Side-chain swaps in a minibinder against MraZ

Target, the transcriptional regulator MraZ from Maridesulfovibrio salexigens: MKFRGHAHRSMDAKGRLMLTPEYRDQVYSDSPDGCVTLTIFEGNIVGFTPPDWAILEEKLTSIKSPSRKLRNFIRIIISGSEEVSLDKQGRITIPSYLRKSGKLDKDVVLAGVGDRFEIWDKREYEALLEQDFDDVSDELAECGVELPF

Starting binder, the first lead: GGMTRTQRQLQQLIQQYEQLQQQFEQNDDDDEEGDEQLEQQMDELEEQMQQLLDQMSDNLTPREQRLLREVDRLFDRRSQQLVARLQRRRAAA

This is the structural model for those sequences.
């Protein structure tokens, strides 16, 4: 797992966001030039290292005869993507259209979800934490997963 | 010494930021107004830090690398303090 945990950060007026040292280390491990692909997914910004983005991009573009709805979904992810790089101070610049698509304000949360990280508006992230998940245990059991808590 | 003006200014902001973090940690968990005031002051210092970081060269000296690691620690500590405050408030509710 490349990206774990969560961290509160402040985005500056230019759209720059300092990644945590751990996320920067993972980015440099996969990309000596410090490159990250950002795109929009489910209302949030997601970031991939170049090899992980290449895997996803190949899977999406290899789908044969996709429905119109699936084609539009893929179009949004691919056309919305942009490669950015860490500056010497450990910051990435989030493009203006992605900041708008993710409804990002100054206060954000970086959240690691395995092979990618996400950039959430702080208020949206806090609302996520308040969500009710009573049905999830049944769904997990149907998938053969039993939580030890 | 050997520090530039930018490096000295950044070191001073780091020290001020640490003082605000100590005040935040000591503030009562249910004093949201006090927390907001301290966060606004930290935000102002962060904006000044960003301006100083812009003045640093592409080739960071060992001292500049050390200062940047201190900034990393401050931002991580702030994040940890915010998360801990939220968790304690939720546990008390």
């Amino acid at each position: 797992m490349k990206f774990r945990g969560h961290a509160h950060r402040s985005m500056d007026a230019k759209g720059r966001l300092m990644l945590t040292p751990e996320y920067r280390d993972q980015v440099y491990s996969d990309s000596p030039d410090g490159c990250v692909t950002l795109t929009i997914f489910e209302g949030n910004i997601v970031g991939f290292t170049p090899p992980d983005w290449a895997i996803l991009e190949e899977k999406l573009t290899s789908i044969k005869s996709p429905s119109r709805k699936l084609r539009n979904f893929i179009r949004i992810i691919i056309s919305g993507s942009e490669e950015v790089s860490l500056d010497k101070q450990g910051r990435i610049t989030i493009p203006s259209y992605l900041r708008k698509s993710g409804k990002l304000d100054k206060d954000v949360v970086l959240a690691g979800v395995g092979d990618r990280f996400e950039i959430w508006d702080k208020r949206e992230y806090e609302a996520l934490l308040e969500q009710d998940f009573d049905d999830v245990s049944d769904e997990l059991a149907e998938c053969g997963v039993e939580l030890p808590f | 010494g050997g520090m530039t003006r930018t490096q000295r200014q950044l070191q001073q902001l780091i020290q001020q930021y640490e003082q605000l973090q100590q005040q935040f940690e000591q503030n009562d968990d249910d004093d949201e107004e006090g927390d907001e005031q301290l966060e606004q002051q930290m935000d102002e210092l962060e904006e000044q830090m960003q301006q100083l970081l812009d003045q640093m060269s592409d080739n960071l000296t060992p001292r500049e690398q050390r200062l940047l690691r201190e900034v990393d620690r401050l931002f991580d500590r702030r994040s940890q303090q915010l998360v801990a405050r939220l968790q304690r408030r939720r546990a008390a509710a």

The site on MraZ includes strand residues His6 to Ser10, Arg16, Met18 and Arg91, loop residues such as Lys14 and Gln89, and helical residues such as Pro21, Arg24 and Glu126. The binder faces it with helices 2 and 3. All structures and binding outcomes here are computed, not measured.

Q: How does S57D+L68T, in a loop and helix 3, affect the starting binder?

A: It is predicted to destabilize the complex greatly. Binder Leu68 packs against target Gln89, which Ser57 only grazes. The mutant cannot be placed reliably; lost packing may contribute, but neither swap is isolated.

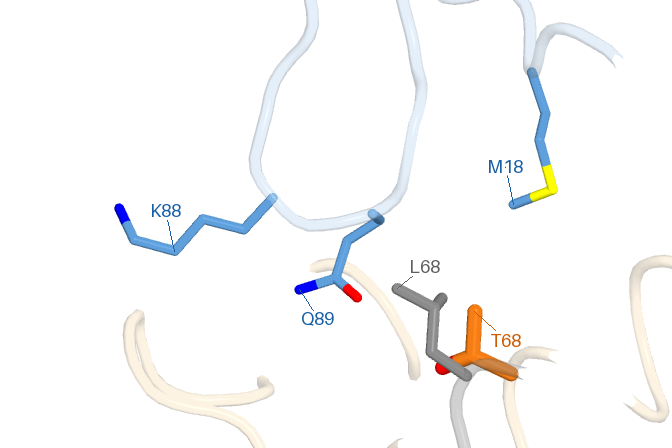
L68T with target Met18, Lys88 and Gln89, the old side chain gray, the new one orange and target residues blue. Throughout, dashed lines are the polar contacts of just the one model drawn; the discussion ignores those that don't recur across predictions.

Q: What does D54I+D76E do, in helices 2 and 3?

A: Strong destabilization is predicted, with no dependable binding arrangement. Binder Asp54 forms salt bridges with target Lys14, Arg16 and Arg91, and Asp76 with target Arg9. Glutamate keeps its charge while isoleucine has none, making D54I the likelier, though unproven, cause.

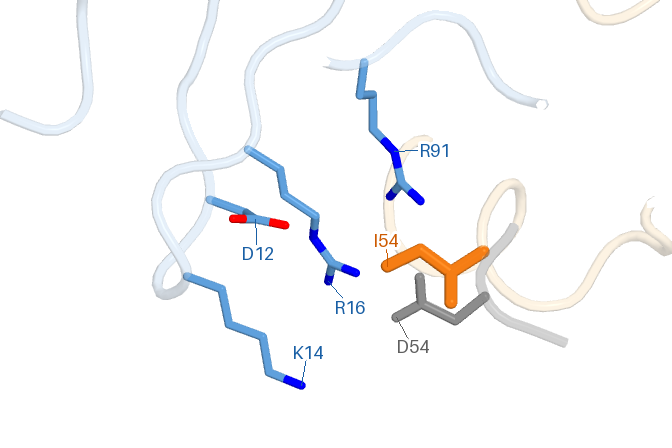
D54I with target Asp12, Lys14, Arg16 and Arg91.

Q: What about L68T+F75D, both in helix 3?

A: This pair is predicted to destabilize the complex severely. Binder Phe75 lies against target Arg9 and Met18, and Leu68 against Gln89. Smaller, polar replacements plausibly lose that packing, though the mutant's position is too uncertain to tell.

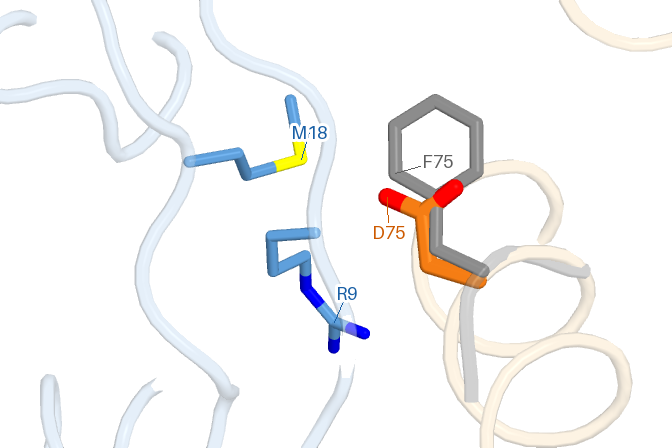
F75D with target Arg9 and Met18, the mutant laid onto the earlier design's pose.

Q: How does Q50N, in helix 2, fare?

A: It is predicted to stabilize the complex and becomes the current lead. Binder Asn50 keeps the hydrogen bond Gln50 makes to target Arg91, and binder Arg78 gains packing against target His8. The shorter amide may fit more comfortably, but the contacts do not settle why.

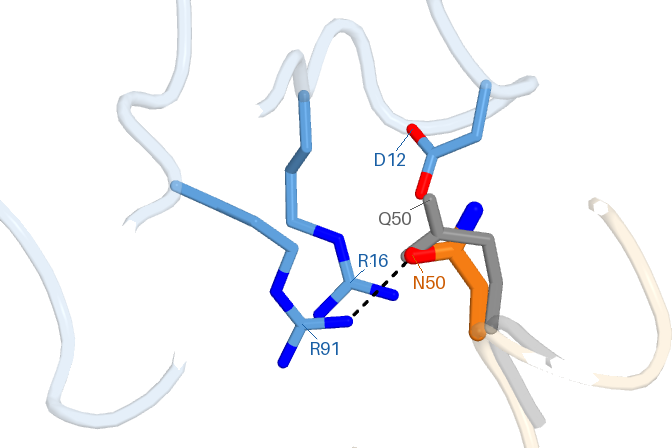
Q50N with target Asp12, Arg16 and Arg91.

Q: What follows from D72R, in helix 3?

A: A large destabilization is predicted, and no reliable placement emerges. Binder Asp72 rests against target Pro21 and forms a salt bridge with Arg24. Reversing the charge probably turns that attraction into repulsion.

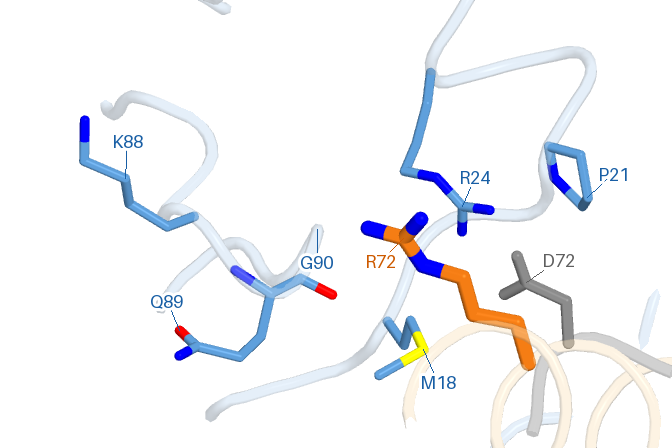
D72R with target Met18, Pro21, Arg24, Lys88, Gln89 and Gly90.

Q: How does F75M+D76V, in helix 3, compare with the current lead?

A: The mutant is predicted to destabilize the complex sharply, leaving its geometry uncertain. In the current lead, binder Phe75 packs against target Arg9 and Met18, while Asp76 only brushes Arg9. Flexible methionine may substitute poorly for a flat ring, although valine could also be responsible.

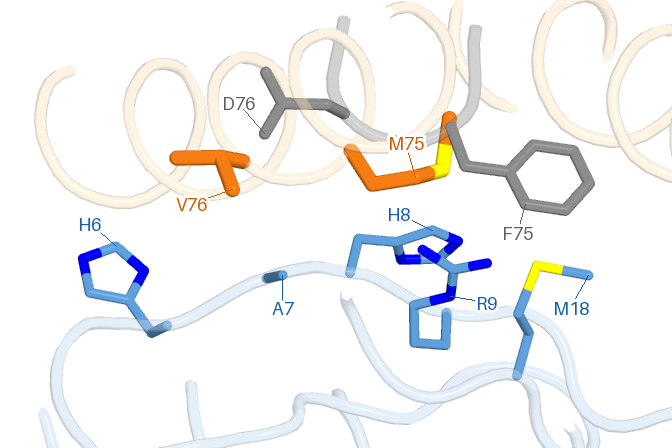
F75M+D76V with target His6, Ala7, His8, Arg9 and Met18.

Q: What happens with N50Y, in helix 2?

A: It is predicted to destabilize the complex. Binder Asn50 hydrogen-bonds to target Arg91. Tyr50 bonds to Arg91 through backbone, bonds to the target's Met18 backbone, and packs against Asp12, Arg16 and Arg91. These richer contacts do not explain the loss, but asparagine outperforming both glutamine and tyrosine suggests that compactness helps here.

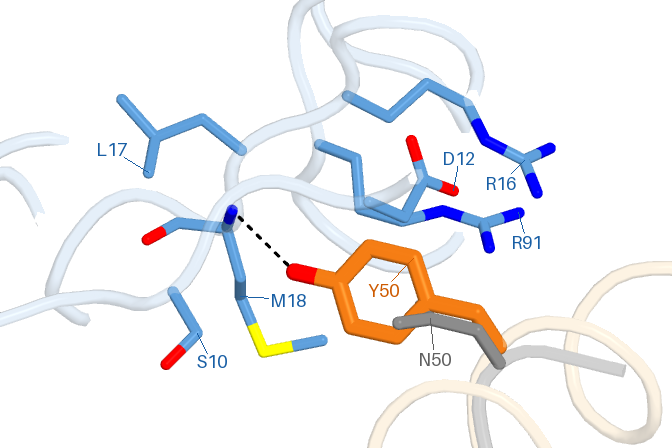
N50Y with target Ser10, Asp12, Arg16, Leu17, Met18 and Arg91.

Q: And L60M+D72R, in a loop and helix 3?

A: The prediction is heavy destabilization, without a trustworthy pose. Binder Leu60 only skims target Lys88 and Gln89, whereas Asp72 pairs with Arg24. D72R alone produces a similar outcome, so little can be learned about L60M.

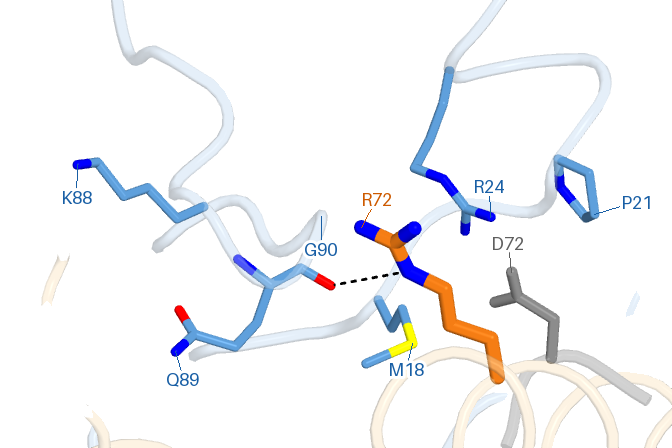
D72R with target Met18, Pro21, Arg24, Lys88, Gln89 and Gly90.

Q: What is the effect of M56I+D72N, in a loop and helix 3?

A: These swaps are predicted to destabilize the complex. Binder position 56 grazes target Gln89 either way. Asn72 keeps the packing against target Pro21 but loses the Arg24 salt bridge. New contacts from binder Asn50 to target Asp12 and binder Asp76 to target Arg9 do not compensate, and Asp76 also nears the like-charged target Glu22. Neutralizing position 72 appears costly, though less so than reversing its charge; M56I may contribute too.

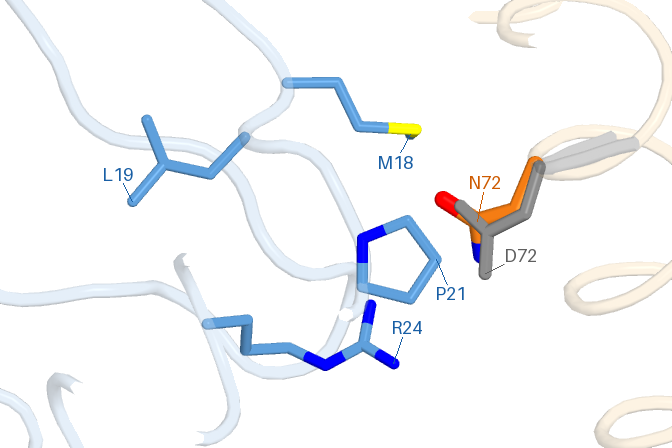
D72N with target Met18, Leu19, Pro21 and Arg24.

Q: What does R85K, in helix 3, do?

A: Predicted stability is about unchanged, and the current lead stays. Neither binder Arg85 nor Lys85 touches the target consistently, and the positive charge is preserved.

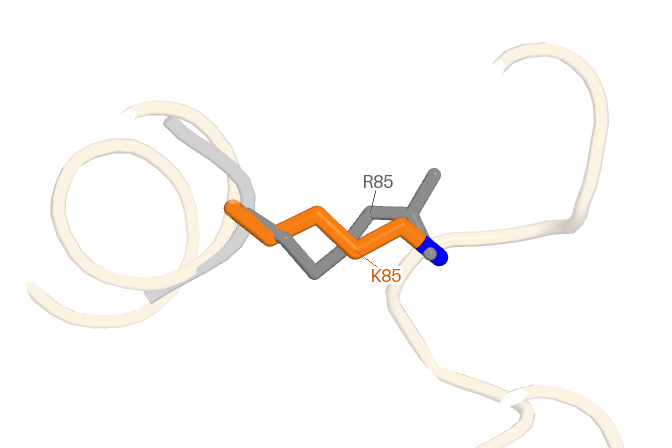
R85K, with no target residue close enough to draw.

Q: How does V83T+L86Q, in helix 3, turn out?

A: The pair is predicted to stabilize the complex and joins Q50N in the current lead. Binder Val83 packs against target His6; similarly shaped Thr83 has a hydroxyl and hydrogen-bonds to it. Binder Leu86 hardly reaches target Glu126, while Gln86 packs against it. Binder Asp43 and Asp76 gain salt bridges to target Lys106 and Arg9, respectively, though Asp76 nears target Glu22 and binder Arg78 leaves target His8. Polar side chains seem to suit this polar patch, but neither swap can be credited alone.

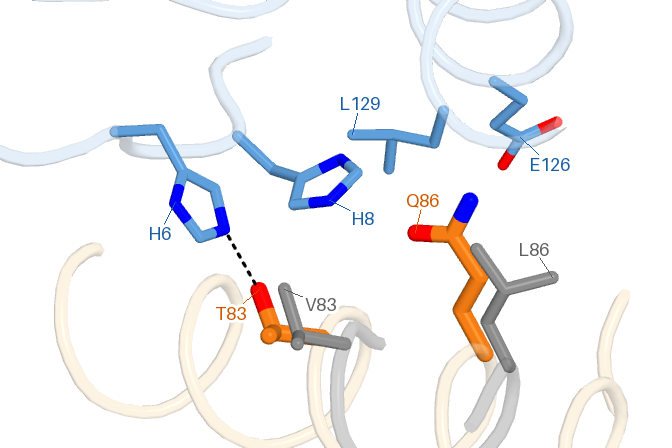
V83T+L86Q with target His6, His8, Glu126 and Leu129.

Q: What does D72R do in this lead?

A: It is predicted to destabilize the complex greatly. Binder Arg72 gives up aspartate's contacts with target Pro21 and Arg24, instead bonding to the Lys88 backbone and packing against Gln89. Binder Asp76 shifts from near target Glu22 onto Pro21, while binder Glu39 and Val71 lose target Lys122 and Met18, respectively. The charge reversal apparently disturbs the wider interface.

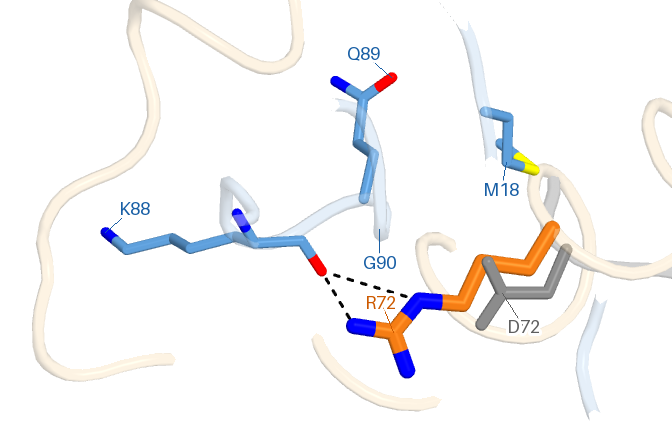
D72R with target Met18, Lys88, Gln89 and Gly90, the old binder laid onto the new pose.

Q: What about L82I, in helix 3?

A: Little change in stability is predicted, so the swap is not kept. Binder Leu82 and Ile82 both pack against target His8, as suits their similar size and hydrophobicity. Binder Arg90 loses contact with target Leu129 at no evident cost.

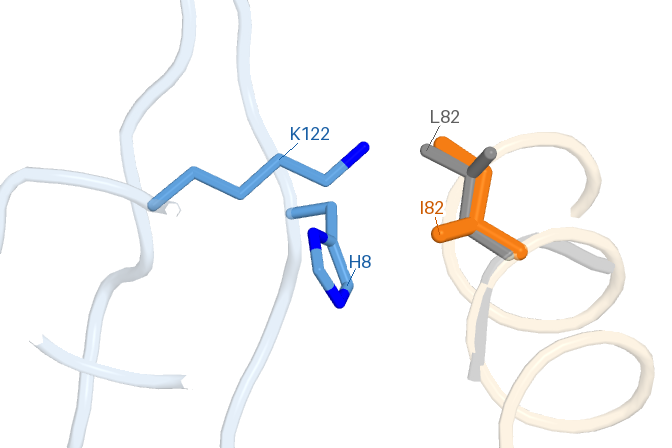
L82I with target His8 and Lys122.

Q: How does E47D+D72R, in helices 2 and 3, fare?

A: The complex is predicted to be strongly destabilized, with no reliable arrangement. Binder Glu47 packs against target Asp12 and hydrogen-bonds to the Ala13 backbone. Aspartate might fall short, but replacing Asp72, the partner of target Arg24, is enough to account for the outcome.

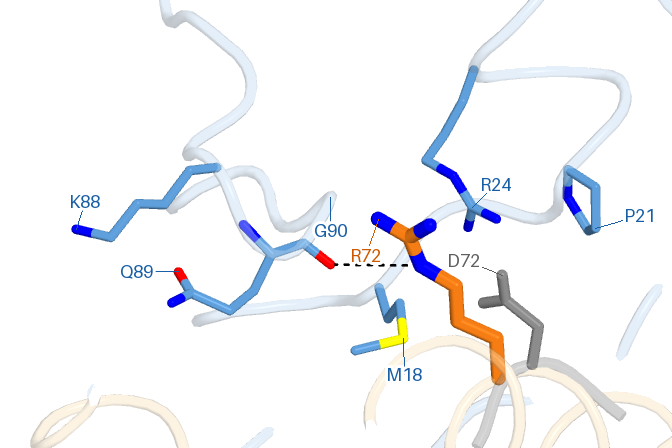
D72R with target Met18, Pro21, Arg24, Lys88, Gln89 and Gly90.

Q: What comes of M42L+L82I, in helices 2 and 3?

A: Stability is predicted to stay roughly level, and the current lead stands. Binder position 42 has no lasting target contact with either residue, and Ile82 still packs against target His8. Binder Glu39 loses its salt bridge to target Lys122, which therefore seems dispensable.

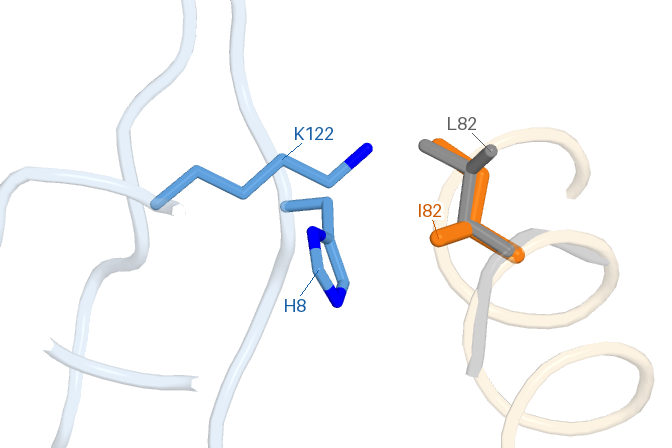
L82I with target His8 and Lys122.

The best design carries Q50N+V83T+L86Q, has a confidently modelled interface, and is predicted to stabilize the complex greatly relative to the start: GGMTRTQRQLQQLIQQYEQLQQQFEQNDDDDEEGDEQLEQQMDELEEQMNQLLDQMSDNLTPREQRLLREVDRLFDRRSQQLTARQQRRRAAA

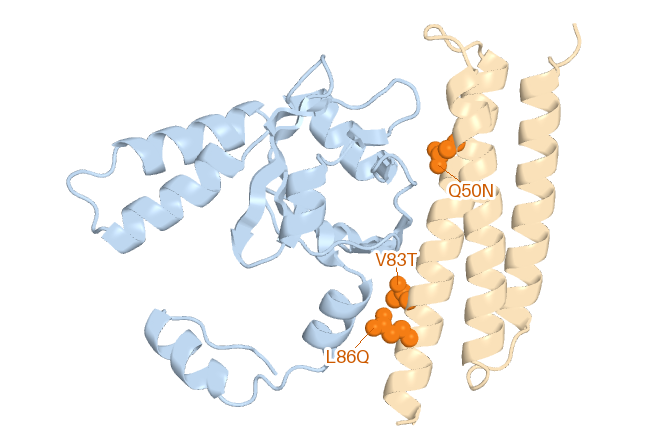
The final complex, target pale blue and binder pale orange, with side chains that differ from the start as orange spheres.

Against MraZ, the predictions favor acidic binder residues facing the target's basic ones: most clearly Asp72 at Arg24, and probably Asp54 at Lys14, Arg16 and Arg91. They favor compact, polar Asn50 at target Arg91, and Thr83 together with Gln86 at target His6 and Glu126. Paired swaps suggest keeping aromatic Phe75 against target Arg9 and Met18, and Leu68 against target Gln89. Binder position 82 accepts leucine or isoleucine, and positions 42 and 85 tolerate the conservative swaps tried. The predictions disfavor arginine, and probably any loss of negative charge, at binder position 72, as well as bulky tyrosine at 50, despite its extra contacts.